The starting design is a 66-residue helical minibinder, modelled against a copper-binding protein from Sphingomonadaceae.

Target sequence: MKATFSMRAAFMLLVTPIAASALAQGSRPAASAVKSGSGSGTITAVDAKGGTVTIKHGPIPTIGWPAMTMTFRASPPTLLKGLRSGQRVAFTAKAKGMTAEVTAISPH

Starting binder sequence: SAAEEKVYSSDELERLFRRLVAAARNGISEDEIERILAGAFSEMEPDPRRAMAKNMIRQIDEELAA

Here is the predicted structure of the unmutated complex.
Amino acid sequence: MKATFSMRAAFMLLVTPIAASALAQGSRPAASAVKSGSGSGTITAVDAKGGTVTIKHGPIPTIGWPAMTMTFRASPPTLLKGLRSGQRVAFTAKAKGMTAEVTAISPH
Amino acid sequence: SAAEEKVYSSDELERLFRRLVAAARNGISEDEIERILAGAFSEMEPDPRRAMAKNMIRQIDEELAA
């Protein structure tokens, strides 16, 4: 036994409010962004072939580092040309998370 | 306590950071993380040690929120 029925089509236009554009304008998530900071200190070791420099430096507030002695990679490694242990230097470090590279360094 | 100071490296600090993020995701308390950081930076003077620990905890929290 089959029942057949017919339904009238009714058109109902739903007026949905246009949502304000979701501001998907995040450039980059800031939490993992590269930060830069200026520091100063005394070179305690240079490994020009390995492209690293060890610096006993003062605080670098912009990246949240206190005074410490740290080995940095230099980017580019040629920044280390002519530098020697015992020199007082000013430098710029770029940091992401807990890694940092020296991107500029010069004697004082 | 000699004239030699502890030298930190980027690789060591990044490994410690990643380990602590994983531990925090697994429910390890902030108090235990603070104890681990106090040990890791035990060669620093107390004020810079606290500053470094606070910085790393802040970065762990940011990583967990991401």

The binder's N-terminal loop runs along a target strand, with Tyr8 forming backbone hydrogen bonds to target Thr69 and Thr71. From the binder's first helix, Ser10, Leu13, Glu14 and Phe17 meet a surface made of target Met70, Met98, Thr99 and Ala100. Its third helix lies across the target loops bearing Trp65, Pro66 and Met98. All structures and outcomes here are computed, with each mutant judged by a score of its predicted interface and never by experiment. Each mutant is built on, and compared with, the best design so far, called the working design.

## Mutant 1

The binder mutant Tyr8Met/Met56Tyr is inferior by the score. In the starting design, Tyr8 rests against target Met68, while Met56 in the third helix touches target Met98. The mutant cannot be placed reliably, so its contacts are unknown. Removing a ring from the loop or crowding one against Met98 could each be responsible.

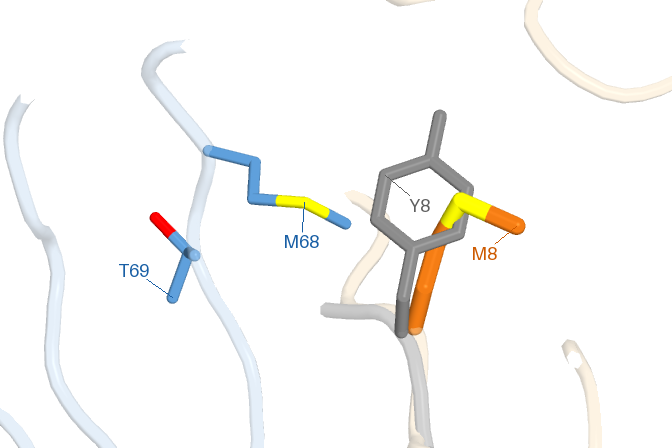
Tyr8Met near target Met68 and Thr69, with the mutant laid onto the earlier pose, the old side chain in gray, the new one in orange and target residues in blue. Each close-up shows one of several predicted models, with close polar atoms joined by dashes; the text goes by what most predictions agree on, which may be fewer bonds.

## Mutant 2

Tyr8Ile/Ser9Val gives a predicted loss, and no dependable binding pose emerges. Binder Ser9 originally only grazes target Met70 and Thr71, so Tyr8 has more to lose. Two adjacent β-branched residues may disturb the loop's pairing with the target strand, or isoleucine may cover target Met68 less well than the ring.

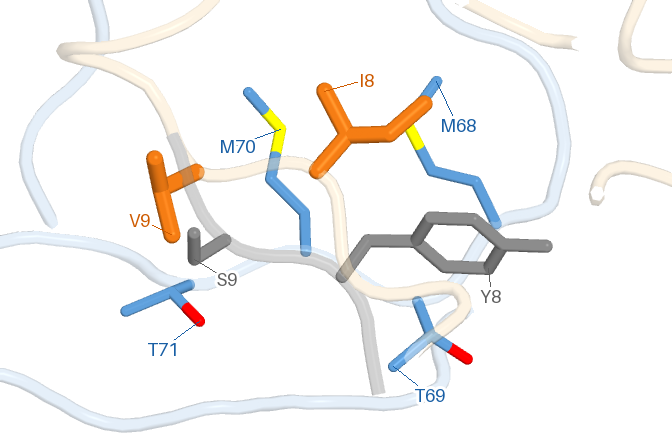
Tyr8Ile/Ser9Val beside target Met68, Thr69, Met70 and Thr71.

## Mutant 3

Lys6Arg/Val7Thr leaves the score essentially unchanged and is not kept. Either basic residue at loop position 6 merely brushes target Thr69. Valine at position 7 lies against target Thr54 and Thr69, whereas threonine meets Thr69 and Met70; binder Met44 also loses its packing with target Met68. Threonine's similarity to valine in shape probably explains the tolerance.

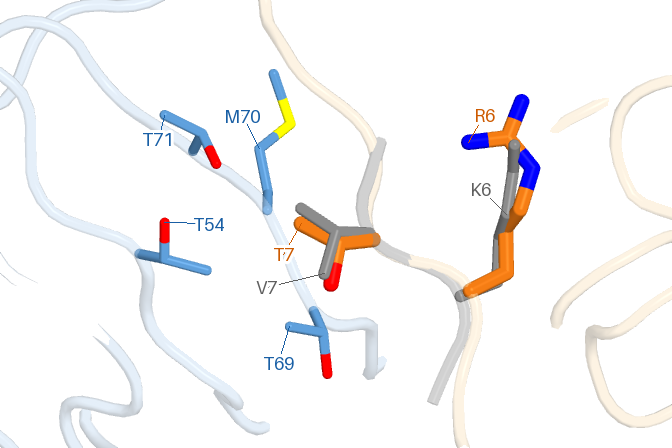
Lys6Arg/Val7Thr with target Thr54, Thr69, Met70 and Thr71.

## Mutant 4

Tyr8Pro/Leu13Tyr is predicted to bind much more weakly, and its placement is uncertain. Proline lacks the amide hydrogen used in strand pairing, which could undo the loop's backbone bonding to target Thr69 and Thr71. In the first helix, Leu13 fits against target Met70 and Met98, where tyrosine may be too bulky. Either replacement could account for the loss.

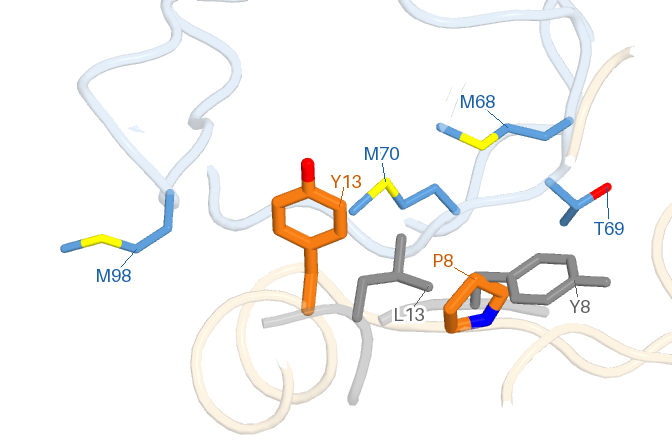
Tyr8Pro/Leu13Tyr near target Met68, Thr69, Met70 and Met98.

## Mutant 5

Asp11Pro/Phe17Gly, both in the first helix, scores about level with the starting design, which stays in place. Asp11's faint contact with target Arg73 disappears, as does Phe17's packing against target Met98. Binder Glu14 and Gln59 now lean on that methionine, which may compensate for the missing ring.

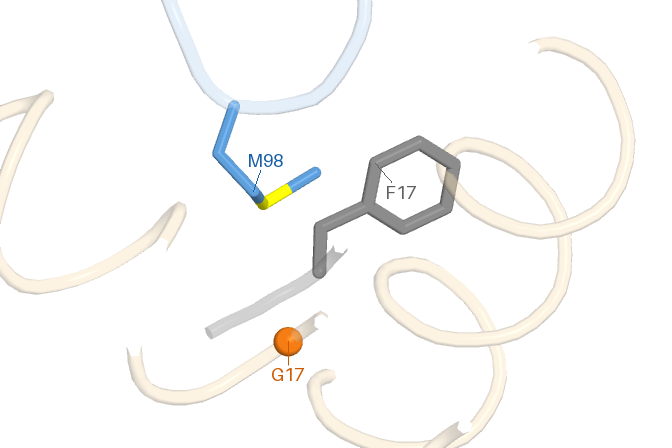
Phe17Gly beside target Met98.

## Mutant 6

A predicted loss follows from Glu5Asp/Ser10Pro/Phe17Thr, which has no trustworthy pose. Beforehand, binder Glu5 forms a salt bridge with target Lys56, Ser10 hydrogen-bonds to the backbone of target Ala100, and Phe17 touches target Met98. Since mutant 5 tolerates losing that ring, the likelier causes are aspartate's shorter reach or proline's inability to donate a hydrogen bond.

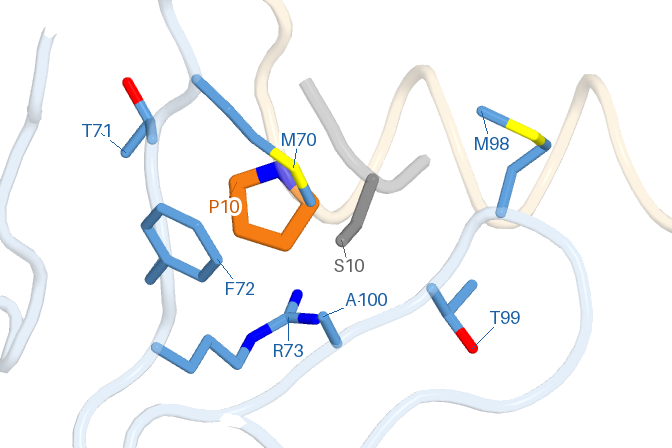
Ser10Pro among target residues Met70 to Arg73 and Met98 to Ala100.

## Mutant 7

Val7Thr/Ala53Ile makes no appreciable difference to the score and is not carried forward. Binder Thr7 keeps valine's contact with target Thr69 but not Thr54, and position 53 in the third helix stays off the interface. The salt bridge from binder Glu5 to target Lys56 also goes, suggesting that it is dispensable.

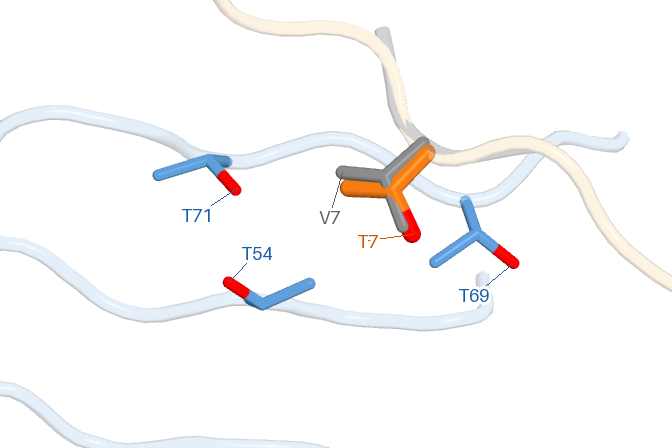
Val7Thr with target Thr54, Thr69 and Thr71.

## Mutant 8

Ser10Thr/Asn55Leu is superior by the score and becomes the working design. Binder Ser10 touches target Thr99 and bonds to the Ala100 backbone; threonine, with its extra methyl group, instead packs against Met70 and Ala100. In the third helix, Asn55's hydrogen bonds to the backbone of target Ile63 and Gly64 give way to leucine's contacts with Trp65 and Met98. Binder Leu13 also reaches Trp65. Better coverage of this nonpolar surface plausibly explains the gain, though neither replacement can be credited alone.

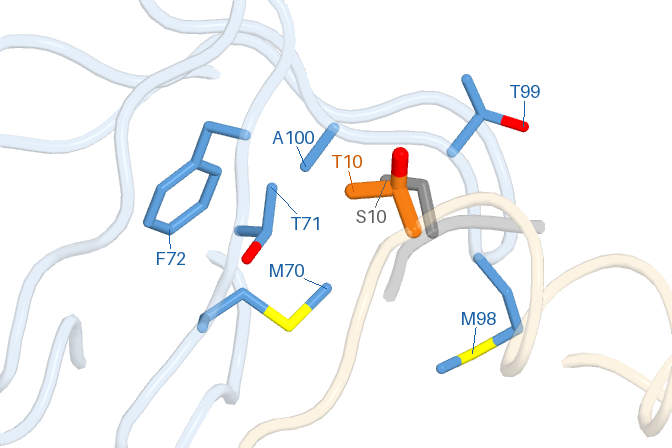
Ser10Thr among target residues Met70 to Phe72 and Met98 to Ala100.

## Mutant 9

Val7Ile/Leu13Tyr brings a large predicted loss and leaves the pose unresolved. Isoleucine adds just one carbon where the loop meets target Thr54 and Thr69. Binder Leu13, however, nestles among target Trp65, Met70 and Met98 in the working design, so a rigid ring with a polar tip is the stronger suspect there.

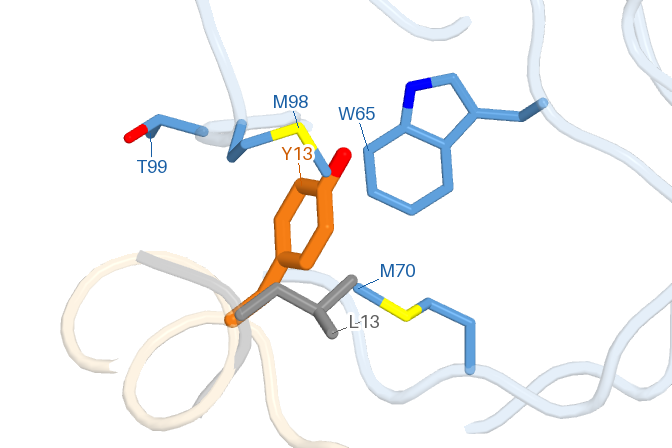
Leu13Tyr near target Trp65, Met70, Met98 and Thr99, with the mutant laid onto the earlier pose.

## Mutant 10

Glu14Gln/Leu55Arg/Ala66Met is far inferior by the score. Binder Gln14 touches target Thr99 without glutamate's hydrogen bond, and the binder's terminal residue 66 makes no lasting contact in either form. Arg55 keeps leucine's contact with target Met98 and bonds to the backbone of Ile63 and Gly97, but gives up Trp65. Those polar bonds may not repay the cost of lost packing and a charge beside a nonpolar patch.

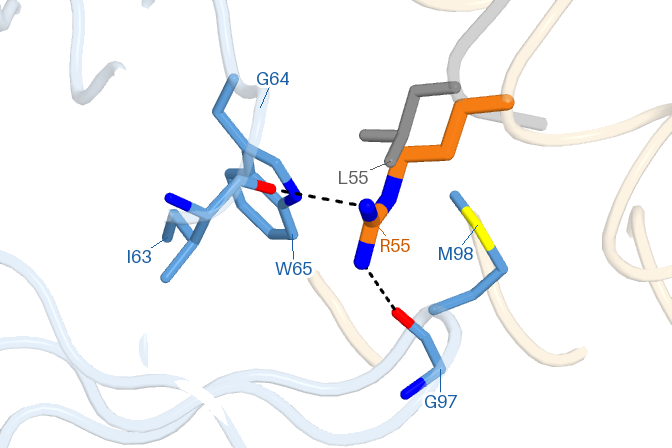
Leu55Arg with target Ile63, Gly64, Trp65, Gly97 and Met98.

## Mutant 11

With Leu13Tyr/Leu55Tyr, predicted binding is much weaker, and no reliable complex is obtained. Both binder leucines lie against target Trp65 and Met98 in the working design, and two tyrosines may overfill that shared space. Because Leu13Tyr also accompanies the large losses of mutants 4 and 9, this result says little about Tyr55 itself.

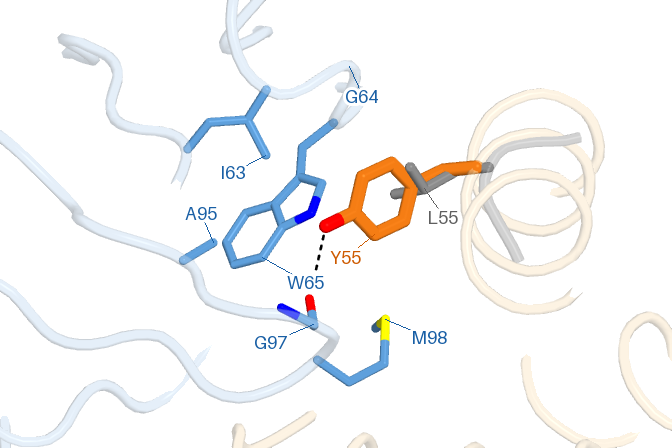
Leu55Tyr near target residues including Gly64, Trp65, Gly97 and Met98.

## Mutant 12

Met44Ala/Pro48Asn/Leu55His yields a large predicted gain, and all three replacements enter the working design. The binder shifts, with His55 retaining leucine's contacts to target Trp65 and Met98 while adding Pro66 and Met68. Earlier in the same helix, Asn48 trades proline's contact with target Pro66 for packing on Thr69 and a hydrogen bond to its backbone. In the loop, Ala44 sheds methionine's marginal contacts.

Elsewhere, binder Val7, Ser9 and Thr10 gain packing, while Glu5 lets go of the target. A compact flat ring and a new backbone anchor may together seat the binder better, but their shares cannot be separated.

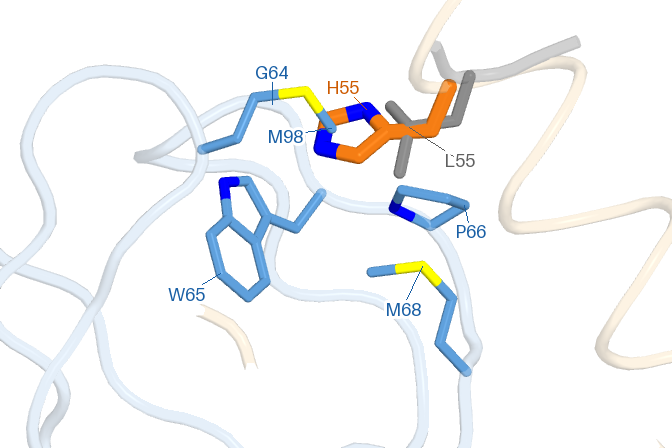
Leu55His with target Gly64, Trp65, Pro66, Met68 and Met98, with the old binder laid onto the new pose.

## Mutant 13

Asn48Asp/Leu64Ile, both in the third helix, is predicted to bind far more weakly and cannot be positioned with confidence. Binder Asn48 bonds to the backbone of target Thr69. Aspartate has a similar shape but no side-chain donor, and its charge would be unfavorable beside a carbonyl. That is a plausible cause, although binder Leu64's contact with target Phe5 may matter too.

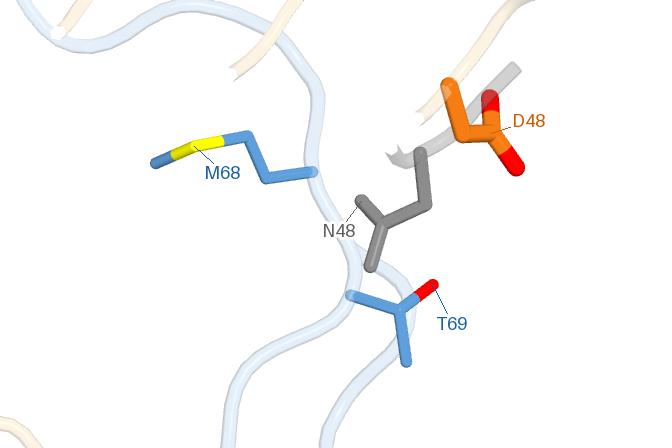
Asn48Asp near target Met68 and Thr69, with the mutant laid onto the earlier pose.

## Mutant 14

Thr10Asn/Ile57Thr produces a large predicted loss, with no settled pose. In the working design, binder Thr10 is enclosed by target Trp65, Met70, Phe72, Thr99 and Ala100, and hydrogen-bonds to Thr71, Thr99 and Ala100. Ile57, in the binder's third helix, has no persistent target contact. A poor fit of asparagine's amide in this pocket is the simplest reading, though Thr57 could also weaken its helix.

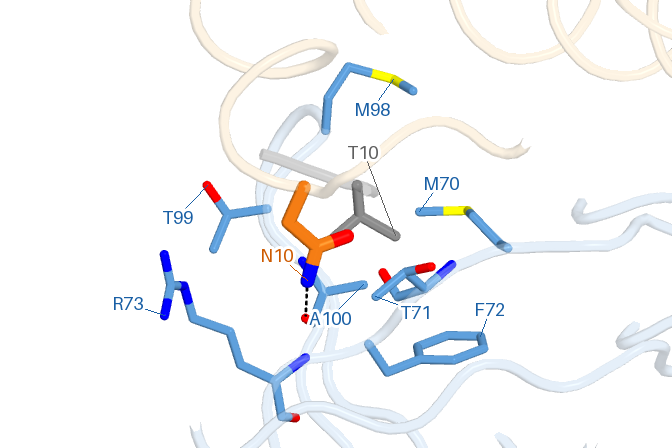
Thr10Asn among target residues Met70 to Arg73 and Met98 to Ala100.

## Mutant 15

By the score, Thr10Gln/His55Met is greatly inferior. Binder Met55 touches the same target residues as histidine. Gln10 still reaches target Met70, Thr71 and Ala100 but loses Trp65, Phe72 and Thr99. The binder also moves, breaking Tyr8's backbone bond to target Thr71. The longer glutamine may pry the loop from the strand, although loss of the histidine ring could contribute.

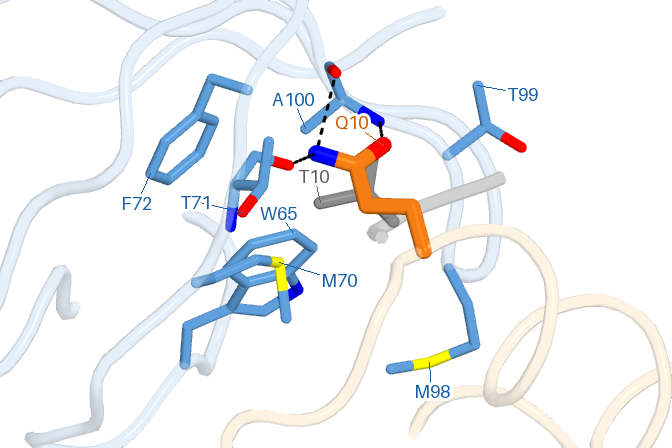
Thr10Gln with target Trp65, Met70 to Phe72 and Met98 to Ala100.

## Mutant 16

Glu5Tyr/Phe17Tyr is predicted to bind more tightly and becomes the working design. Loop position 5 has no stable contact with the target before or after, and either ring at binder position 17 rests on target Met98. The contacts do not explain this gain.

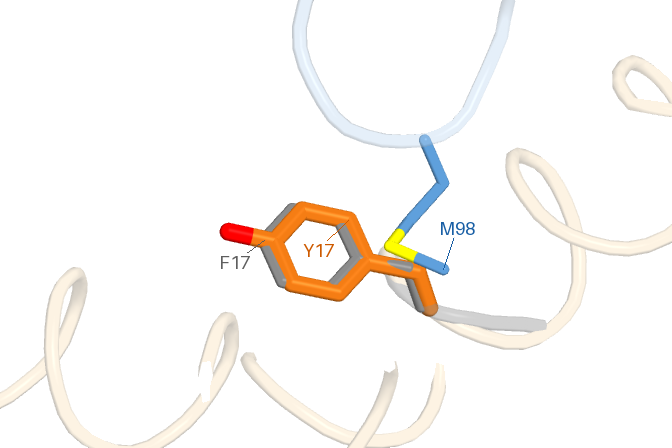
Phe17Tyr beside target Met98, with the old binder laid onto the new pose.

## Mutant 17

A large predicted loss accompanies Glu14Leu/Met56Ile. Binder Glu14 packs against target Met98 and Thr99 and hydrogen-bonds to the Met98 backbone, whereas leucine keeps only the Thr99 contact. In the third helix, the shorter, branched Ile56 scarcely reaches Met98. The pose changes, and binder Val7 loses its packing on the target strands. Loosening the hold on Met98 from both helices probably underlies the result.

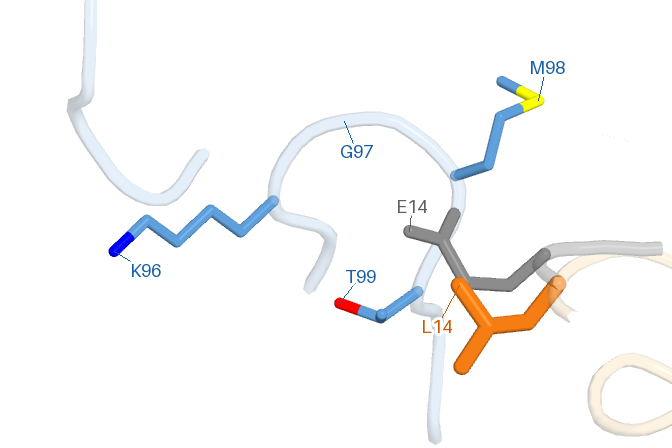
Glu14Leu near target Lys96, Gly97, Met98 and Thr99.

## Mutant 18

Val7Thr/Tyr17Arg/Gln59Ala is much inferior by the score. Binder Arg17 and Ala59 both still touch target Met98, while Thr7 retains target Thr54 and Thr69 but loses Met70. As the binder shifts, its Thr10 and Asp11 lose hydrogen bonds to target Thr99. Val7Thr is tolerated in mutants 3 and 7, albeit on the starting design, so the new charge or reduced bulk beside Met98 seems the likelier cause.

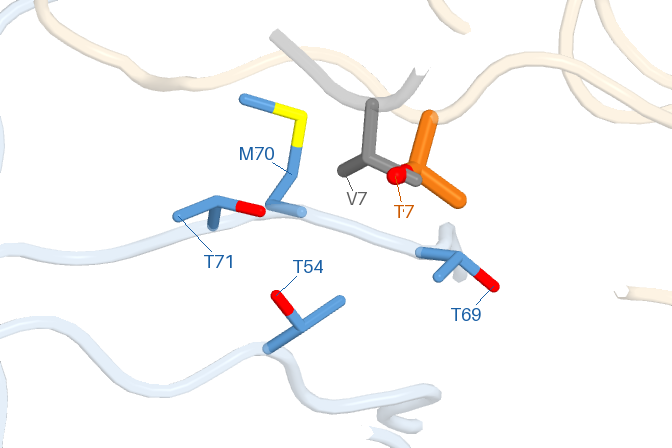
Val7Thr with target Thr54, Thr69, Met70 and Thr71.

## The resulting design

The best design overall is mutant 16, which carries Glu5Tyr/Ser10Thr/Phe17Tyr/Met44Ala/Pro48Asn/Asn55His and is far superior to the starting design by the score. Its interface is predicted with confidence.

Final binder sequence: SAAEYKVYSTDELERLYRRLVAAARNGISEDEIERILAGAFSEAEPDNRRAMAKHMIRQIDEELAA

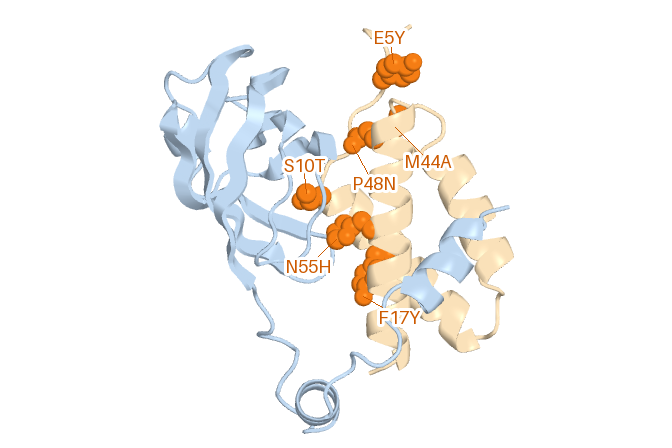
The whole final complex, with the target in pale blue, the binder in pale orange and side chains that differ from the start as orange spheres.

The predictions favor a binder that pairs its backbone with the target strand at Thr71 and covers the nonpolar surface of Trp65, Met70 and Met98. Since every mutant combines replacements, preferences at single positions remain inferences. At the center, binder position 10 suits threonine, which is small and can both pack and hydrogen-bond. Position 13 suits leucine, and position 55 suits histidine, whose ring spans both target loops. Binder Asn48 and Glu14 supply hydrogen bonds to the target backbone, while Met56, Gln59 and Tyr17 gather around target Met98. In the binder's loop, Tyr8 is best retained, position 7 can accept valine or threonine, and a salt bridge from position 5 appears unnecessary.

The predictions disfavor tyrosine at binder position 13, proline or amide side chains at 10, aspartate at 48, and arginine at 17 or 55, as well as replacements at 14 and 56 that together loosen the hold on target Met98.